# Supplementary Note: Sequential Edits to a Minibinder against a Bernardetia Thioesterase-Domain Protein

## The site and the starting design

The target was a thioesterase domain-containing protein from Bernardetia. The chosen site posed a mixed chemical problem. Much of it was greasy: P3, I4, A6 and M7 near the start of the chain, together with F74 and W146. Beside this lay a loop, G17 to P21, that offered backbone groups as well as side chains, and near the chain's end stood two acids, E149 and E151. A binder therefore had to bury nonpolar surface, satisfy exposed backbone and answer negative charge, all with one small protein.

All structures and outcomes below were computed, not measured; however plausible, they remain predictions.

Target sequence: MNPILAMMKSQEGKKMGAMNPPLSAWLDGRLISASEGELEMEYQVREEMTNPVAILHGGVHAAIMDDLIGMSCFSLALPQVYLSINLTVDFLGQAKVGDKIIAKTILVRKGKTIINFSAEIHHAETGKLISRATSNLVNSGMQSAWAKEEE

Starting binder sequence: MVELTPREKRLLRRMQRKALLIRRFKPEGILEMNRFFLKDEGVTDPEVVESMMKALEKFIEENI

Predicted starting complex, target first:
Amino acid sequence: MNPILAMMKSQEGKKMGAMNPPLSAWLDGRLISASEGELEMEYQVREEMTNPVAILHGGVHAAIMDDLIGMSCFSLALPQVYLSINLTVDFLGQAKVGDKIIAKTILVRKGKTIINFSAEIHHAETGKLISRATSNLVNSGMQSAWAKEEE
Amino acid sequence: MVELTPREKRLLRRMQRKALLIRRFKPEGILEMNRFFLKDEGVTDPEVVESMMKALEKFIEENI
């Protein structure tokens, strides 16, 4: 088990905001489960996340899934940095202030140049699918923090 | 404070480099990820771990 995944598994059940960069901290998800490239995170819909009729903003659906896909890639502890080149989102259902939602990622294909993820958001109480996304991340060639180094 | 071996000093420099590469995480996150890095590298002596983590914390405060 790589040390990033080990750290993530140590945080299961906890909100991640105290450790995470500003956008992830603002979303304030609770990590439900972590495996290599596949994360499950619970969020609560807050007033500032909604449109004028108090329905979860499409941009926030996208932010949740993009952020979780990035974290899922990070969980692989790859020697190079991968960067998102697209995010395609289907908005399929609604969530309102106070609702709990569960986002999860699926590592669809881990290629040498391209890694493909999908993500889904479900309403926690009903299990209803409320959005889904697909994304490709491309190998940038930049060395990551987790590359093995010779001393 | 215990004196670090040459290998432990090299590991500390690697931890400092990792901290710079992940500097957008909050200090607690940077520290926790590097704590797991130390475990993965086999550094288990509590006095050594504490000394290295304190040095990293100071590095974060001064450079990040």
């Amino acid at each position: 088990m790589n040390p990033i995944l080990a750290m993530m598994k140590s945080q299961e059940g906890k909100k991640m905001g105290a450790m995470n960069p500003p956008l992830s901290a603002w979303l304030d998800g609770r990590l439900i489960s972590a495996s290599e490239g596949e994360l499950e995170m619970e969020y609560q819909v807050r007033e500032e996340m909604t449109n004028p009729v108090a329905i979860l903003h499409g941009g926030v659906h996208a932010a949740i899934m993009d952020d979780l896909i990035g974290m899922s890639c990070f969980s692989l502890a790859l020697p190079q940095v991968y960067l998102s080149i697209n995010l395609t989102v289907d908005f399929l259902g609604q969530a309102k202030v106070g609702d709990k939602i569960i986002a999860k990622t699926i590592l669809v294909r881990k290629g040498k140049t391209i890694i493909n993820f999908s993500a889904e958001i479900h309403h926690a109480e009903t299990g209803k699918l409320i959005s889904r996304a697909t994304s490709n991340l491309v190998n940038s060639g930049m060395q990551s923090a987790w590359a093995k180094e010779e001393e | 404070m215990v004196e670090l071996t040459p290998r432990e000093k090299r590991l500390l420099r690697r931890m400092q480099r990792k901290a710079l590469l992940i500097r957008r995480f909050k200090p607690e996150g940077i520290l926790e990820m590097n704590r797991f890095f130390l475990k993965d590298e086999g550094v288990t002596d509590p006095e050594v771990v504490e000394s290295m983590m304190k040095a990293l914390e100071k590095f974060i405060e001064e450079n990040i």

The starting binder, 64 residues long, divided these tasks among its parts. On helix 1, R14 and R17 formed salt bridges with the target's acids, while K18 hydrogen-bonded through its side chain to the backbone of A145. In the following loop, F25 lay against N20, P21 and F74, and K26 bonded to the G17 backbone through its side chain and to M19 backbone to backbone. On helix 2, M33 and F36 covered the greasy patch. This design was the first lead.

## Variant 1: F25Y and K26R

Where F25Y and K26R were made together, this binder's predicted affinity slipped a long way. Both edits fell in the loop after helix 1. F25 had packed against the target's N20, P21 and F74, and K26 had held the G17 backbone while lying along A18 and M19. The model found no reliable placement for the variant, so its new contacts could not be read. Tyrosine's added hydroxyl may have suited a largely nonpolar contact poorly, but the pair was not separated. The starting design remained the current lead.

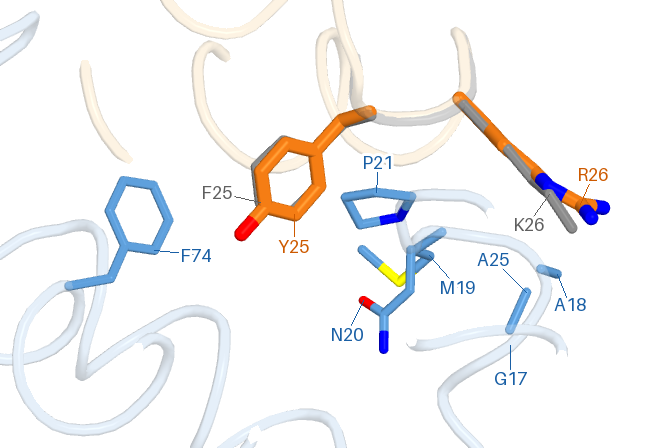
Close-up of F25Y and K26R, with the old side chains in gray, the new ones in orange and target residues G17, A18, M19, N20, P21, A25 and F74 in blue. The close-ups each come from a single predicted structure, whose polar contacts are dashed; only those that persist from model to model count as bonds in the text.

## Variant 2: R24G and E28K

By the model's reckoning, the variant with R24G and E28K was a stronger binder than the running best. R24, in the loop, had packed on the target's P21; glycine, with no side chain, only grazed P21 and P22. At the start of helix 2, residue 28 packed on M19 both as glutamate and as lysine, although its charge had reversed. The contacts had thinned slightly and did not explain the gain, nor could it be assigned to either edit. Both were carried forward in the new current lead.

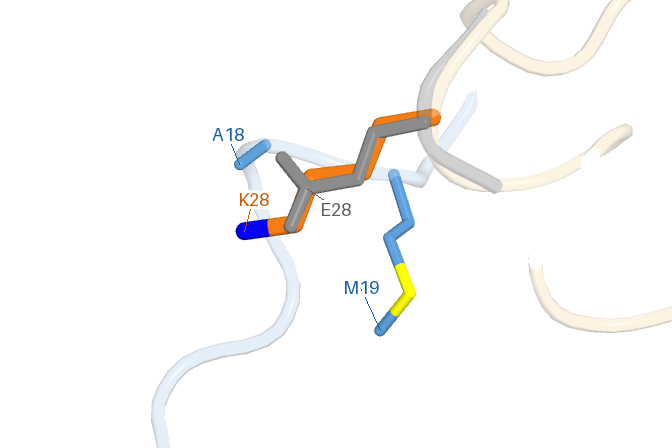
Close-up of E28K beside target residues A18 and M19.

## Variant 3: F37W

With F37W acquired, the complex with the target was predicted to be more stable. F37, on helix 2, had only brushed the target's P3. The tryptophan packed firmly on P3 and also reached W146. Because this was a single edit, the gain belonged to it, and the likely reason was the larger aromatic surface that tryptophan offered to a nonpolar part of the site. F37W joined the current lead.

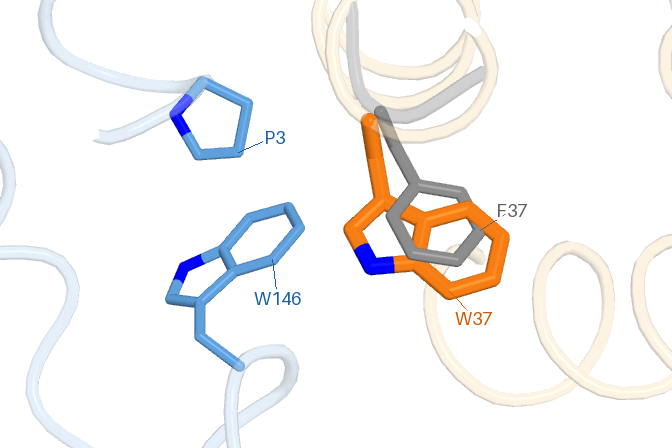
Close-up of F37W beside target residues P3 and W146.

## Variant 4: K28E and D40G

Upon K28E and D40G, the complex with the target was predicted to form less readily. K28E undid an edit already carried in the lead, and the restored glutamate still packed on the target's M19. Further along helix 2, D40 had packed on P3, whereas glycine made no lasting contact there. Loss of the D40 side chain may have contributed, but the two edits were not tested apart. The current lead kept K28 and D40.

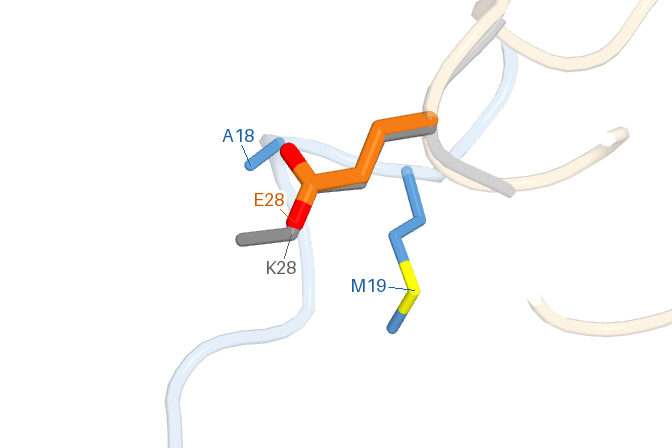
Close-up of K28E beside target residues A18 and M19.

## Variant 5: E50K

Benchmarked against the running best, the E50K variant ranked about equally for predicted binding. Residue 50 sat on helix 3 and had no steady contact with the target as either glutamate or lysine. Even a full reversal of charge made little difference here, presumably because the side chain lay away from the interface. The edit was not carried forward.

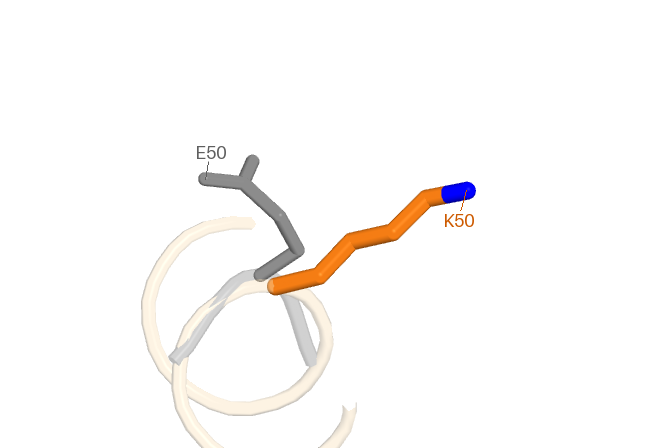
Close-up of E50K, with no target residue near enough to be drawn.

## Variant 6: N34F, E41Q, F59W and E61K

N34F, E41Q, F59W and E61K together left the binder's predicted hold on the target tighter than the running best's. Only position 34, on helix 2, gained a direct contact: asparagine had touched nothing steadily, while phenylalanine packed on the target's W146. Residues 41, 59 and 61 stayed clear of the target before and after. Elsewhere, K18 gained a side-chain hydrogen bond to the A147 backbone and gave up its packing on W146. The new aromatic contact was a plausible source of the gain, though the group was never split. All four edits entered the current lead.

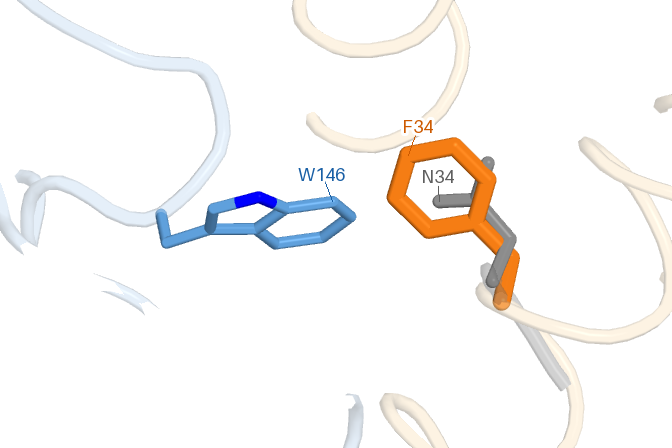
Close-up of N34F beside target residue W146.

## Variant 7: F25V

Where F25V was made, this binder's predicted affinity slipped severely. In the current lead, F25 packed on the target's P21 and F74; valine made only glancing contact with M19 and P21. Other losses accompanied the edit: the R17 salt bridge with E149, the K18 bond to the A147 backbone and the M33 packing on W146. W37 picked up P3, which did not compensate. As this was a single edit, the drop could be traced to position 25, where valine was probably too small to fill phenylalanine's place. The lead kept F25.

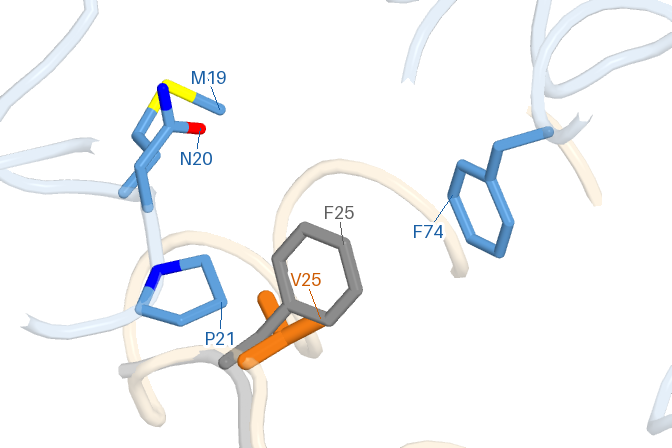
Close-up of F25V beside target residues M19, N20, P21 and F74.

## Variant 8: R17Y, L21F, K26R and F36M

By the model's reckoning, the variant with R17Y, L21F, K26R and F36M was a far weaker binder than the running best. The four edits touched much of the interface at once: the R17 salt bridge with the target's E149, the L21 packing on A145, the K26 contacts with G17, A18 and M19, and the F36 packing on P3, A6, M7 and S10. No trustworthy pose emerged for the variant. R17Y removed a positive charge that had faced an acid, a likely cost, but the blame could not be divided. The lead was unchanged.

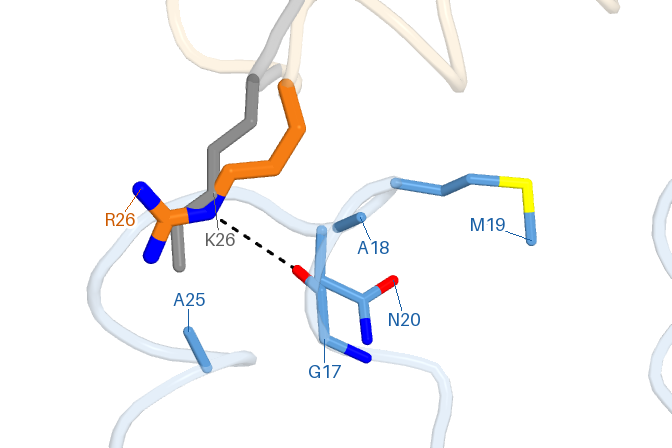
Close-up of K26R beside target residues G17, A18, M19, N20 and A25.

## Variant 9: R14N

With R14N acquired, the complex with the target was predicted to be about as stable as before. R14, on helix 1, had formed salt bridges with the target's E149 and E151. Asparagine, which carries no charge, gave these up but still packed on E149. A small polar side chain was apparently tolerated beside the acids, and these two salt bridges seemed less critical than their number suggested. The edit was not adopted, and R14 stayed in the current lead.

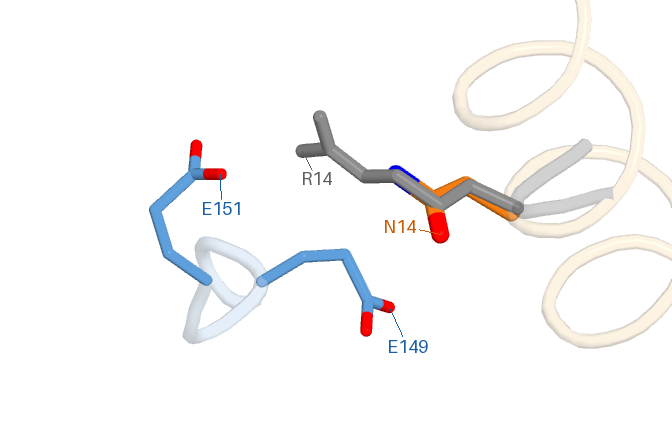
Close-up of R14N beside target residues E149 and E151.

## Variant 10: K18L, K26E, E32V and F34Y

Upon K18L, K26E, E32V and F34Y, the complex with the target was predicted to form far less readily. In the lead, K18 bonded to the backbones of the target's A145 and A147, K26 bonded to that of G17, E32 packed on M7 and M19, and F34 packed on W146. The variant yielded no dependable pose. K18L and K26E each removed a lysine that had held target backbone through its side chain, which may have been costly, but no single edit could be held responsible. The lead stood.

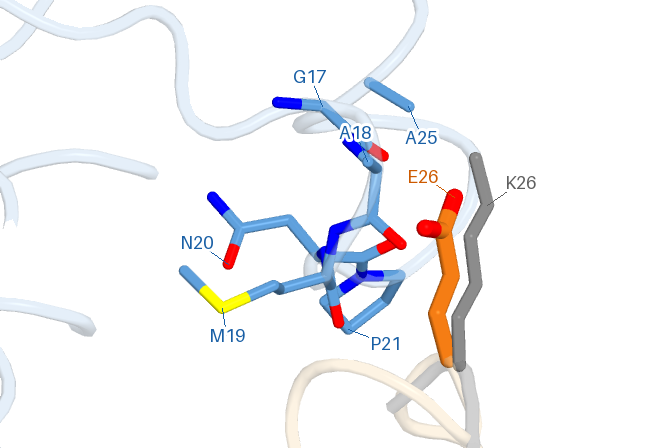
Close-up of K26E, with the variant laid onto the earlier design's pose, beside target residues G17, A18, M19, N20, P21 and A25.

## Variant 11: L21A and D40E

Benchmarked against the running best, the variant with L21A and D40E ranked lower for predicted binding. Both positions kept their partners: residue 21 on helix 1 still packed on the target's A145, and residue 40 on helix 2 still packed on P3. W37 even added a contact with P3. Alanine's smaller side chain probably covered less nonpolar surface than leucine's, but D40E was changed alongside it, so the cause remained open. Neither edit was kept.

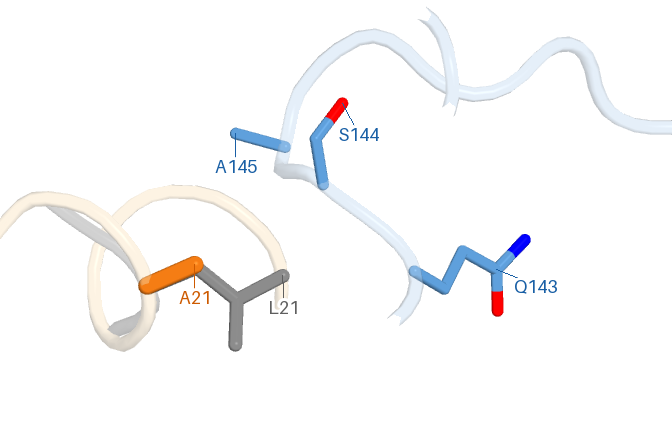
Close-up of L21A beside target residues Q143, S144 and A145.

## Variant 12: F25L and F36A

F25L and F36A left the binder's predicted hold on the target far looser than the running best's. Leucine at position 25 kept P21 but lost F74. Alanine at position 36 kept only P3, where phenylalanine had also covered A6, M7 and S10. M33 lost its packing on W146 as well. Two large aromatic side chains had given way to smaller ones, which would be expected to expose greasy surface, though their shares of the loss were not separated. The lead retained both phenylalanines.

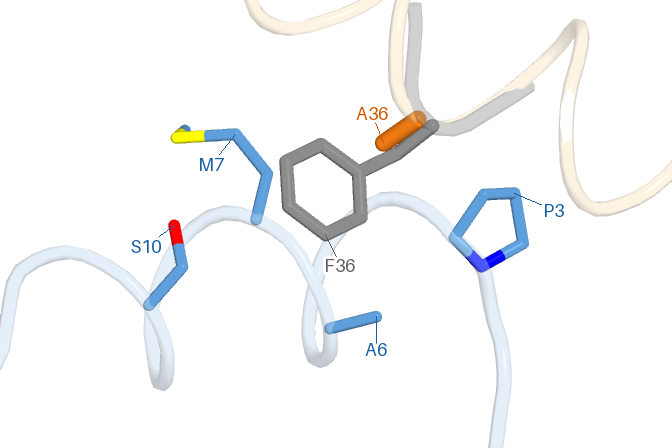
Close-up of F36A beside target residues P3, A6, M7 and S10.

## Variant 13: M33W and F34V

Where M33W and F34V were made together, this binder's predicted affinity slipped drastically. M33 had sat among the target's I4, M7, F74 and W146, with F34 beside it on W146. No firm pose was obtained, so the contacts of the new side chains were unknown. Tryptophan may have been too bulky for methionine's place, but F34V changed the neighboring position at the same time. The lead kept M33 and F34.

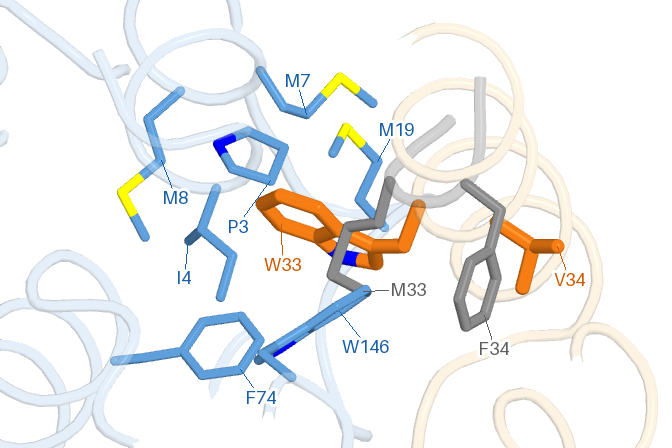
Close-up of M33W and F34V beside target residues P3, I4, M7, M8, M19, F74 and W146.

## Variant 14: F34P and F36I

By the model's reckoning, the variant with F34P and F36I was a far weaker binder than the running best. Both residues lay on helix 2, with F34 on the target's W146 and F36 on P3, A6, M7 and S10. Again the model gave no pose worth interpreting. Proline commonly disrupts a helix when placed within one, so F34P may have disturbed the whole contact surface. F36I was not separated from it here, and the lead did not change.

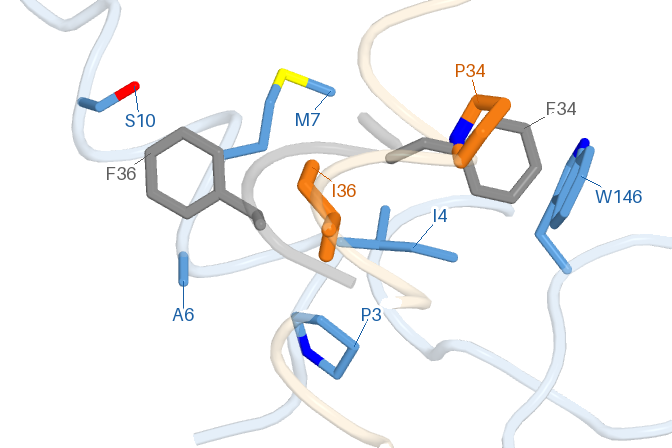
Close-up of F34P and F36I beside target residues P3, I4, A6, M7, S10 and W146.

## Variant 15: R10D, L21M, F25L and F36W

With R10D, L21M, F25L and F36W acquired, the complex with the target was predicted to be far less stable. D10 lost the slight touch R10 had made on E151. M21 held A145 and added S144, L25 kept P21 but lost F74, and W36 kept all four of F36's partners. K18 lost its bond to the A147 backbone, and W37 moved from W146 to P3. R10D also placed a negative charge near an acidic stretch, a possible penalty, yet the edits could not be ranked. None was carried forward.

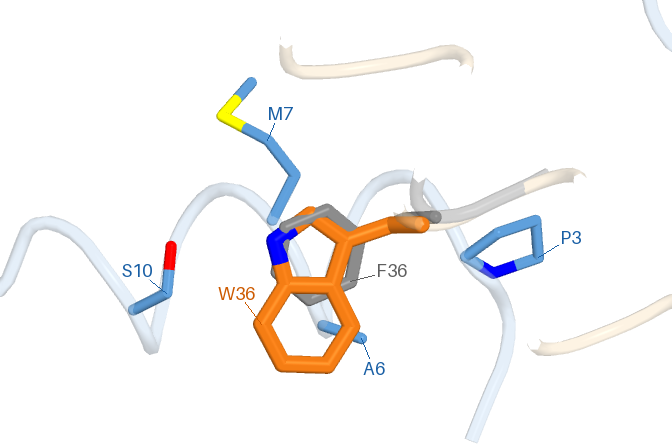
Close-up of F36W beside target residues P3, A6, M7 and S10.

## Variant 16: F36I

Upon F36I, the complex with the target was predicted to form far less readily. Isoleucine kept the target's P3, A6 and M7 but lost S10, while W37 exchanged W146 for P3. The edit stood alone, so the large loss was its own. The surviving contacts looked respectable, and the size of the drop was not fully explained by them; isoleucine's smaller, non-aromatic side chain was the likeliest reason. F36 stayed in the lead.

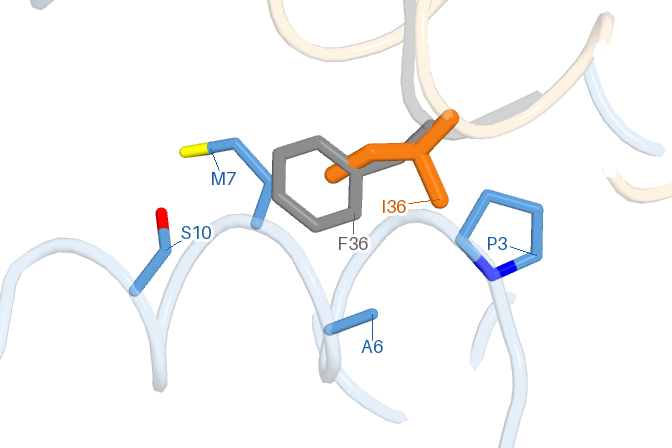
Close-up of F36I beside target residues P3, A6, M7 and S10.

## Variant 17: K18F, G24A, E32L and W37F

Benchmarked against the running best, the variant with K18F, G24A, E32L and W37F ranked far lower for predicted binding. Several contacts had grown: F18 packed on the target's F74, S144, A145 and W146, A24 on P21, L32 on M7, Q11 and M19, and F37 on A145 and W146. R14 also gained a bond to the A145 backbone. Against this, L21 lost A145, and I22 lost F74 and W146. Phenylalanine's side chain could not replace the hydrogen bonds K18 had made to A145 and A147, a possible cost among four joint edits. The lead was retained.

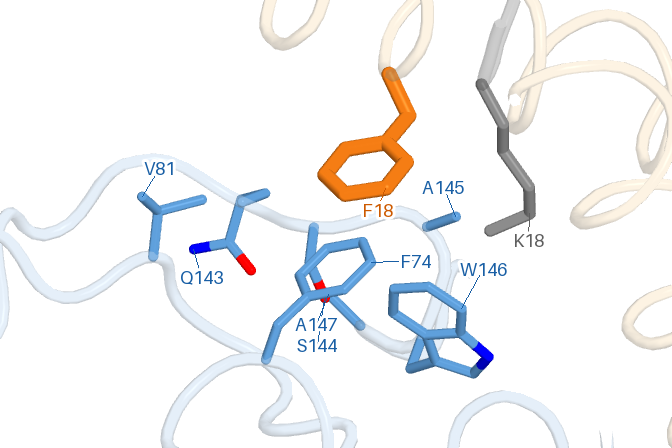
Close-up of K18F beside target residues F74, V81, Q143, S144, A145, W146 and A147.

## Variant 18: R14F

R14F left the binder's predicted hold on the target far looser than the running best's. Like asparagine before it, phenylalanine lost both salt bridges and still packed on E149. This time, however, K18 also lost its bonds to the backbones of A145 and A147. Loss of charge alone could not account for the drop, since R14N had cost little. A large nonpolar side chain beside acids was the more likely problem. R14 remained.

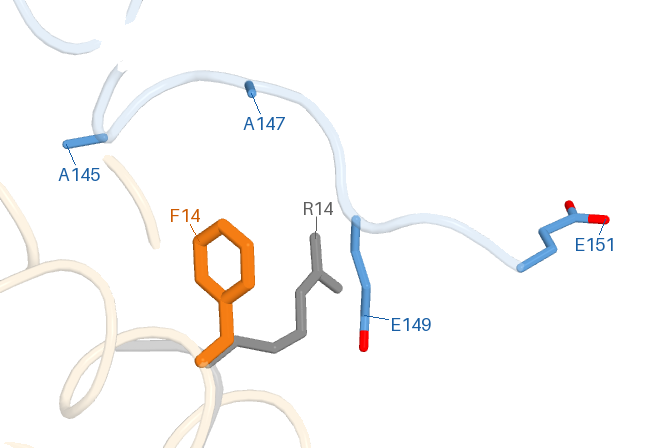
Close-up of R14F beside target residues A145, A147, E149 and E151.

## The final design

The best design overall was the lead established by variant 6. It carried R24G, E28K, F37W, N34F, E41Q, F59W and E61K, and was predicted to bind far better than the starting design.

Final binder sequence: MVELTPREKRLLRRMQRKALLIRGFKPKGILEMFRFWLKDQGVTDPEVVESMMKALEKWIKENI

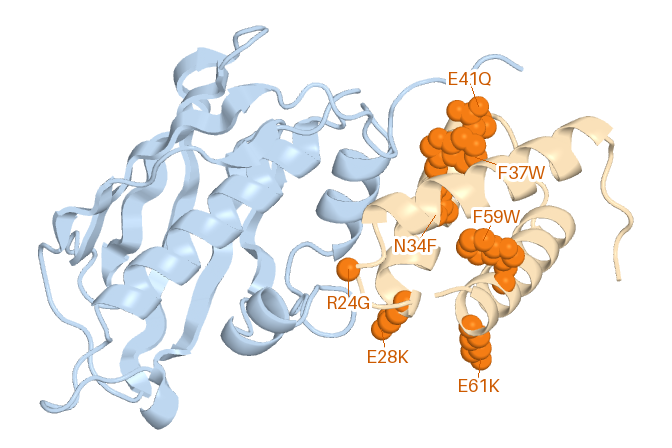
The whole final complex, with the target in pale blue, the binder in pale orange and the side chains that differ from the start as orange spheres.

## What this target wants from a binder

The predictions favored a broad aromatic and nonpolar face on the binder's loop and helix 2. The clearest evidence was at F25 and F36, where F25V and F36I each caused a large loss alone. Every other substitution tried at these positions also accompanied a large loss, but always with other edits. Phenylalanine was thus the favored choice at both, against P21 and F74 in one case and P3, A6, M7 and S10 in the other. At position 37, tryptophan was favored over phenylalanine by a direct test. Phenylalanine at 34, against W146, and methionine at 33 were also favored, with less certainty, because their edits were always grouped.

Around this greasy face, the predictions favored polar groups that met the target's backbone and acids. K18 and K26 suited exposed backbone, and every variant that replaced either fared far worse, though never in isolation. R17 suited E149 on similarly limited evidence. Position 14 was more forgiving: arginine and asparagine were predicted to serve about equally, while phenylalanine was strongly disfavored. L21 and E32 were best left alone on present evidence, again from grouped edits only.

Contact counts alone were a poor guide, since some variants gained contacts and still fell far behind. The predictions advised against shrinking the key aromatics, placing a large nonpolar side chain beside E149 and E151, or changing several interface residues at once. Positions away from the target, such as 50, appeared freer to vary.